# Fitting an antibody to the strands and loops of a DUF2948 protein

A site built from strands and loops posed a mixed chemical problem: a binder had to cover hydrophobic side chains while finding partners for nearby charges and exposed backbone. Here that site belonged to a DUF2948 domain-containing protein from Candidatus Pelagibacterales, and the binder was an antibody Fv.

Target sequence: MKLNAIDTEELKIIATVLQDGLIEVNDVKYLPSIRTFVVMITRFMWEEKIVNKTNYRTKAVLVFEDVLAAHARNIDQMDKAKVLELLTFNFYYNKSKNIEIELLFNNDATIKLETEVVQAKLEDQGEPWTVDEINKNNDT

Starting antibody: VH: QVQLVQSGGGVVQPGRSLKLSCLASGYNITDSLMNWVKQRPGRGLEWIGRIDPDTGKAHYNQDFKDRFTISRDKSKNTLYLQMNSLRPEDTAVYYCARLLDTGLGDWGQGTLVTVSS VL: DIQMTQSPSTLSASVGDRVTITCKASENFINGLSWYQQKPGKAPKLLIYGASNLQTGVPSRFSGSGSGTDFTLTISSLQPDDFATYYCGQAAALPVTFGQGTKVEVK

All structures and outcomes here were computed, not measured in an experiment. H: and L: mark the antibody's heavy and light chains, each numbered sequentially, and unprefixed residues belong to the target.

In the starting model, the heavy chain met the Pro32–Ser33 loop and the charges of Arg35 and Glu116, while the light chain lay against Tyr30 and the strand around Ala70. Each step modified the current lead, the best design up to that point.

## Step 1: H:lysine 57 to threonine, H:leucine 99 to glutamate

Carrying H:Thr57 and H:Glu99, the antibody was predicted to bind far worse than the starting design, which stayed in the lead. H:Lys57 had formed a salt bridge with Glu116, and H:Leu99 had rested against Pro32. The variant could not be placed reliably. Losing a charge pair and putting a carboxylate beside a nonpolar ring were both plausible costs.

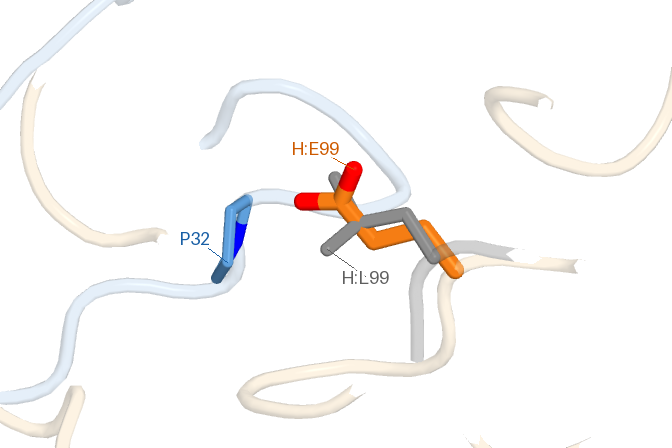
H:leucine 99 to glutamate beside Pro32, with the old side chain gray, the new one orange and the target blue. Here and below, any dashes link polar atoms that lie close in one sampled model; some don't hold up in repeat predictions, and the text doesn't count them.

## Step 2: H:aspartate 52 to phenylalanine, L:alanine 92 to valine

The computed outcome of H:Phe52 and L:Val92 was a large loss of binding, and both were dropped. H:Asp52 had paired with Arg35, while L:Ala92 had touched Tyr30 and made a backbone hydrogen bond with Ala70. No dependable pose emerged. Phenylalanine could not supply the salt bridge, and branched valine may have crowded the backbone pairing.

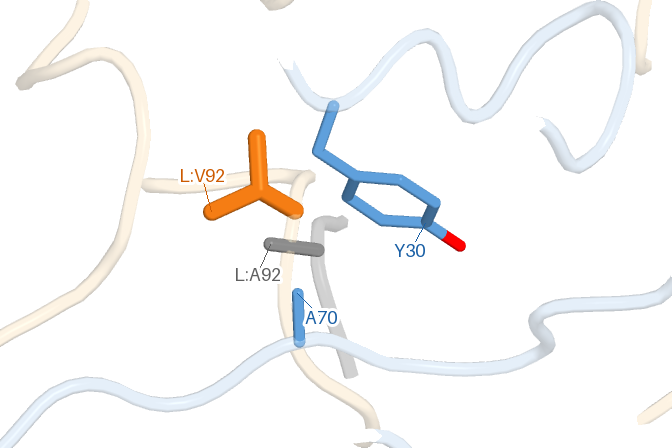
L:alanine 92 to valine, with Tyr30 and Ala70.

## Step 3: H:aspartate 101 to glutamate, L:glycine 32 to alanine

The predicted affinity conferred by H:Glu101 and L:Ala32 exceeded that of the current lead, and both were carried forward. L:Gly32 had only grazed Gln77, whereas alanine settled against Pro32. H:Glu101 gave up aspartate's packing against Leu31 and Pro32 and held Ser33 through its backbone.

Nearby, L:Ile30 gained contacts with Val28 and Phe37, although L:Asn31 stopped packing against Tyr30. The added methyl may have seated the light-chain loop better, but neither replacement was tested alone.

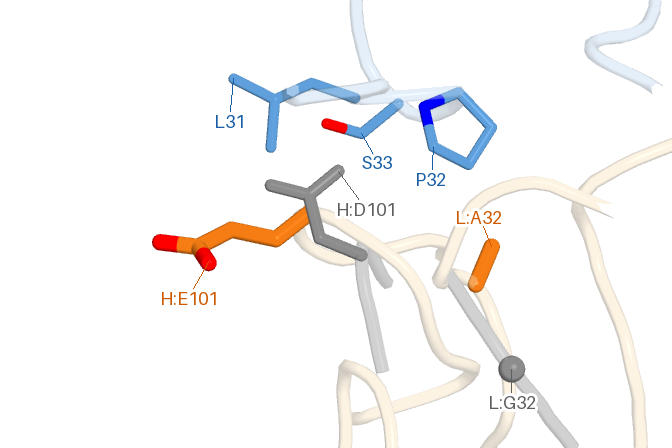
H:aspartate 101 to glutamate and L:glycine 32 to alanine, with Leu31, Pro32 and Ser33.

## Step 4: H:leucine 100 to valine, L:alanine 91 to leucine

In the presence of H:Val100 and L:Leu91, modelled binding appeared enhanced, and this variant became the current lead. Before and after, the heavy-chain position merely brushed Ser33, and the light-chain position skimmed Tyr30 and Pro32. L:Asn31 lost its backbone hydrogen bond to Gln77. These contacts did not explain the gain.

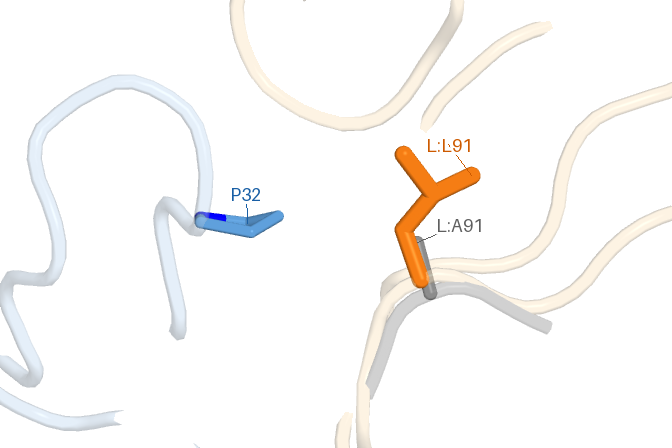
L:alanine 91 to leucine beside Pro32.

## Step 5: H:glutamate 101 to leucine, L:alanine 92 to tyrosine

For this antibody, H:Leu101 and L:Tyr92 were predicted to hinder binding severely, and neither was kept. The old residues had made backbone hydrogen bonds with Ser33 and Ala70, respectively. The new complex was too uncertain to read, but a tyrosine ring may not have fitted where the backbones approached so closely.

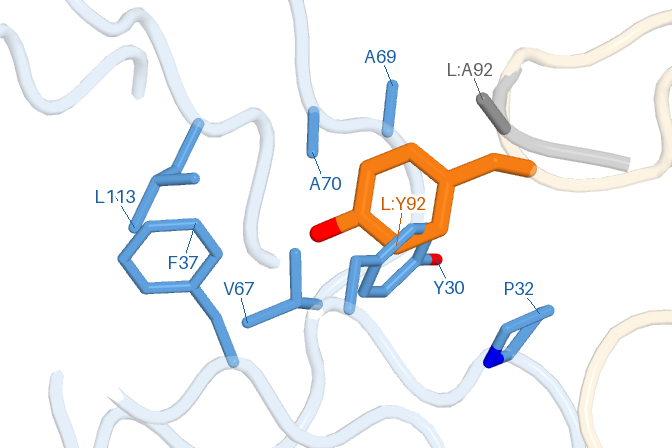
L:alanine 92 to tyrosine, overlaid on the earlier pose among target residues including Tyr30, Phe37 and Ala70.

## Step 6: H:leucine 33 to phenylalanine, L:asparagine 31 to serine

Applied to the current lead, H:Phe33 and L:Ser31 were predicted to be highly detrimental to binding, so the lead stood. Phenylalanine lay against Ser33 and Arg35, as leucine had. L:Ser31 kept the hydrogen bond to Tyr30's backbone, adding packing there and a backbone bond to Gln77. The contacts gave no clear reason for the loss.

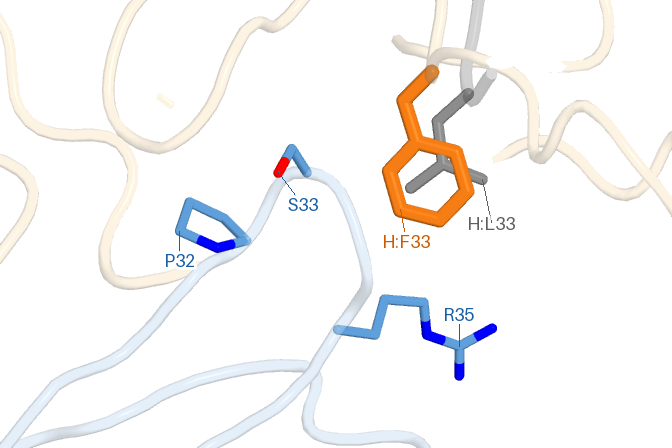
H:leucine 33 to phenylalanine, with Pro32, Ser33 and Arg35.

## Step 7: H:glutamate 101 to proline, L:asparagine 28 to valine

Carrying H:Pro101 and L:Val28, the antibody was expected to bind far worse than the current lead and was set aside. L:Asn28 had hydrogen-bonded to Ala72, Ile75 and Gln77, and H:Glu101 to Ser33. No trustworthy pose was found. Valine's lack of a polar side chain and proline's lack of a backbone NH could each have broken some of those bonds.

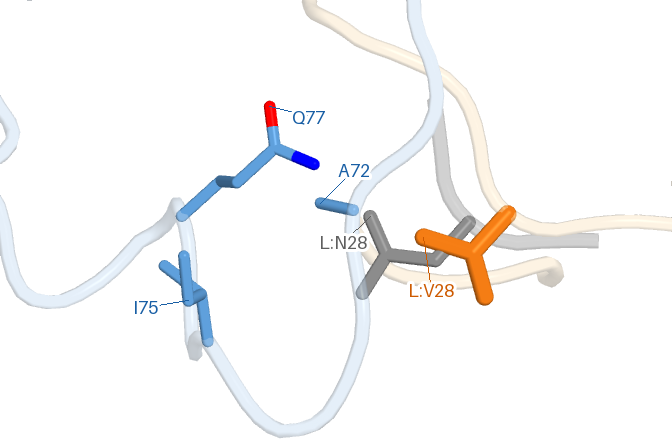
L:asparagine 28 to valine, with Ala72, Ile75 and Gln77.

## Step 8: L:isoleucine 30 to leucine, L:alanine 92 to leucine

The predicted outcome of L:Leu30 and L:Leu92 for target engagement was a steep loss, and both were discarded. L:Ile30 had nestled among Val28, Tyr30, Phe37 and Ala70, and both old residues had bonded to Ala70's backbone. The variant's placement was uncertain, but altered branching or added bulk could have disturbed this shared anchor.

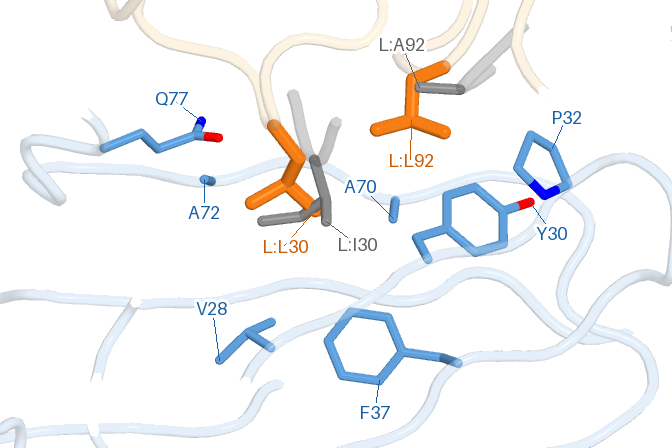
L:isoleucine 30 to leucine and L:alanine 92 to leucine, with target residues including Val28, Tyr30, Phe37 and Ala70.

## Step 9: H:leucine 99 to isoleucine, H:glutamate 101 to arginine

The computed affinity conferred by H:Ile99 and H:Arg101 trailed far behind that of the current lead, which was retained. The antibody adopted a different pose. Both positions left the Pro32–Ser33 loop, with H:Ile99 meeting Val51 and Asn52, and H:Arg101 forming a salt bridge with Glu48. The new charge pair apparently could not compensate for the lost arrangement.

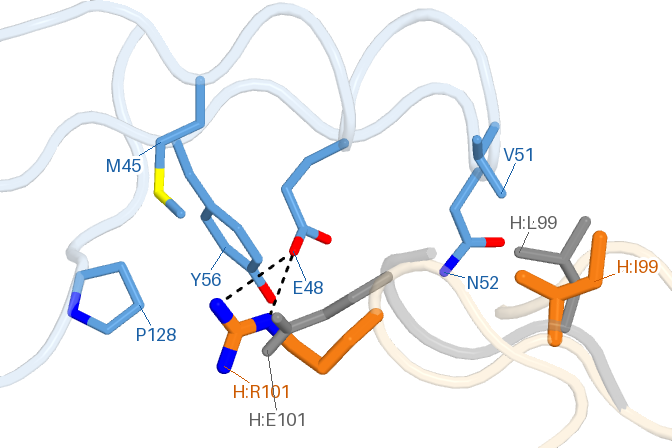
H:leucine 99 to isoleucine and H:glutamate 101 to arginine near Glu48, Val51 and Asn52, with the old binder overlaid on the new pose.

## Step 10: H:alanine 58 to lysine, H:glutamate 101 to aspartate

With H:Lys58 and H:Asp101 present, predicted binding appeared stronger, and the pair entered the current lead. Neither H:Ala58 nor its replacement touched the target consistently, although neighbouring H:His59 gained packing against Leu68. The restored aspartate kept glutamate's backbone bonds to Ser33. The benefit may have been indirect, and it suggested that glutamate's extra length had not been essential in step 3.

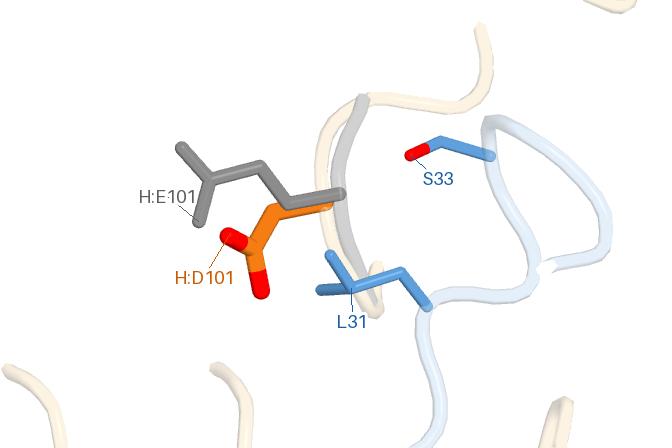
H:glutamate 101 to aspartate, with Leu31 and Ser33.

## Step 11: H:valine 100 to isoleucine, L:alanine 32 to glycine

For this antibody, H:Ile100 and L:Gly32 greatly hindered modelled binding, and neither was retained. H:Ile100, like valine, scarcely reached Ser33. Glycine lost alanine's contact with Pro32, and its loop also lost L:Glu27's bond to His71, L:Asn28's backbone bond to Ala72 and L:Ile30's packing against Tyr30. This echoed step 3 in suggesting that the methyl supported the loop, again without isolating it.

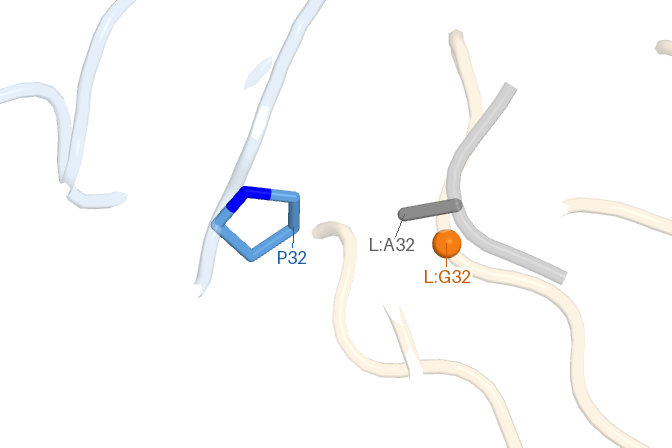
L:alanine 32 to glycine beside Pro32.

## Step 12: H:arginine 50 to tyrosine, H:threonine 102 to isoleucine

Applied together, H:Tyr50 and H:Ile102 were predicted to be detrimental to binding, leaving the lead unchanged. H:Arg50 had lightly touched Pro32, Arg35 and Leu68, while tyrosine grazed only Arg35. Isoleucine preserved threonine's packing against Pro32. Elsewhere, L:Ile2 met His71 and L:Leu94 gained a backbone bond with Leu68, so the contacts left the decline unexplained.

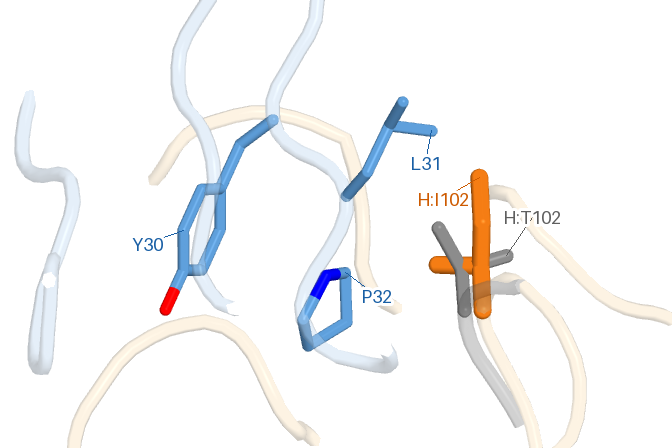
H:threonine 102 to isoleucine, with Tyr30, Leu31 and Pro32.

## Step 13: L:isoleucine 30 to valine, L:leucine 91 to histidine

Carrying L:Val30 and L:His91, the antibody was computed to bind far worse, and the current lead held. Valine kept Tyr30 and Ala70 but no longer reached Val28, Phe37 or Ile111, probably leaving that hydrophobic patch underfilled. Histidine lay against Pro32, as leucine by then did. H:Asp101 also lost a bond to Ser33, H:Thr102 its packing against Pro32, and L:Asn28 its bond to Gln77.

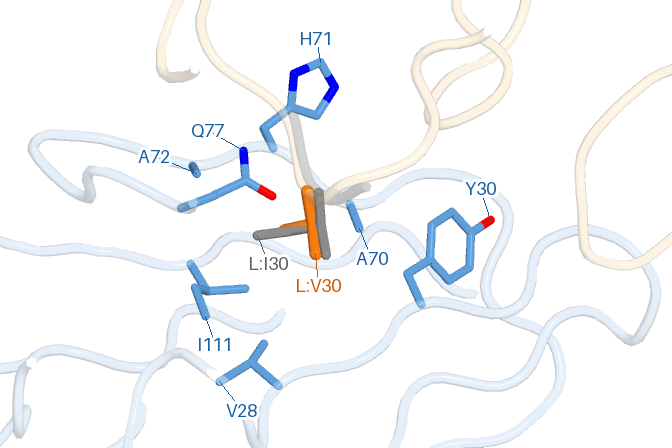
L:isoleucine 30 to valine, with target residues including Val28, Tyr30, Ala70 and Ile111.

## Step 14: H:leucine 33 to threonine, H:aspartate 101 to leucine

The modelled outcome of H:Thr33 and H:Leu101 was a large loss of binding, and both were rejected. H:Leu33 had covered Ser33 and Arg35, whereas the smaller threonine hardly reached Ser33. H:Leu101 kept the backbone bonds to Ser33, but H:His59 lost its bond to Glu116. Reduced packing, the missing negative charge or both may have been responsible.

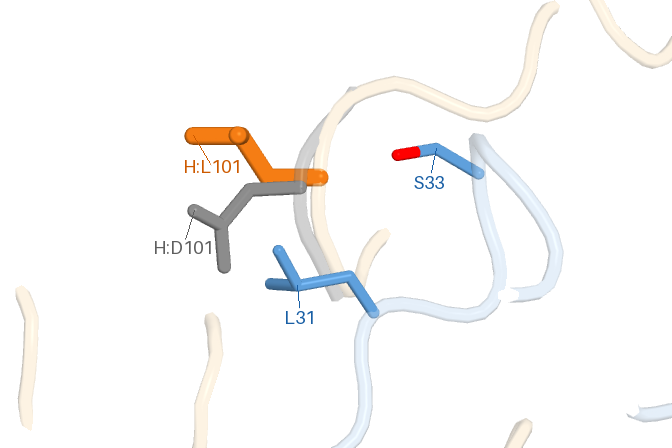
H:aspartate 101 to leucine, with Leu31 and Ser33.

## The resulting antibody

The best design came from step 10 and was predicted to bind far better than the start, with a confidently modelled interface. It carried H:alanine 58 to lysine, H:leucine 100 to valine, L:glycine 32 to alanine and L:alanine 91 to leucine.

Final sequence: VH: QVQLVQSGGGVVQPGRSLKLSCLASGYNITDSLMNWVKQRPGRGLEWIGRIDPDTGKKHYNQDFKDRFTISRDKSKNTLYLQMNSLRPEDTAVYYCARLVDTGLGDWGQGTLVTVSS VL: DIQMTQSPSTLSASVGDRVTITCKASENFINALSWYQQKPGKAPKLLIYGASNLQTGVPSRFSGSGSGTDFTLTISSLQPDDFATYYCGQLAALPVTFGQGTKVEVK

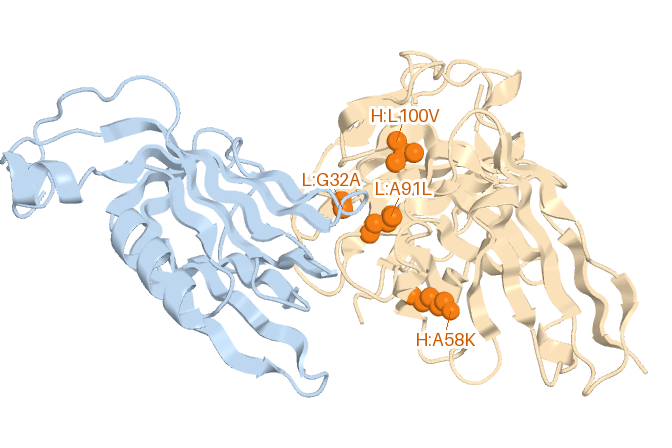
The final complex, with the target pale blue, the antibody pale orange and side chains differing from the start as orange spheres.

## What this target wanted from a binder

Because replacements came in pairs, preferences at single positions remained inferences. On the light chain, the predictions favored L:Ile30 filling the patch formed by Val28, Tyr30, Phe37 and Ile111, with nonpolar L:Ala32 and L:Leu91 against Pro32. Polar L:Asn28 and small L:Ala92 joined L:Ile30 in pairing with the backbone of the Ala70–Ala72 strand.

On the heavy chain, they favored H:Leu33 and H:Leu99 around the Pro32–Ser33 loop, and an acidic residue at H:101 with its backbone bonded to Ser33. Complementary charges completed the interface, H:Asp52 facing Arg35 and H:Lys57 facing Glu116.

The predictions disfavored variants that removed those salt bridges, enlarged L:Ala92, shortened or reshaped L:Ile30, or gave up the acid at H:101. Above all, they favored side chains that filled the hydrophobic patches while leaving the backbones room to pair.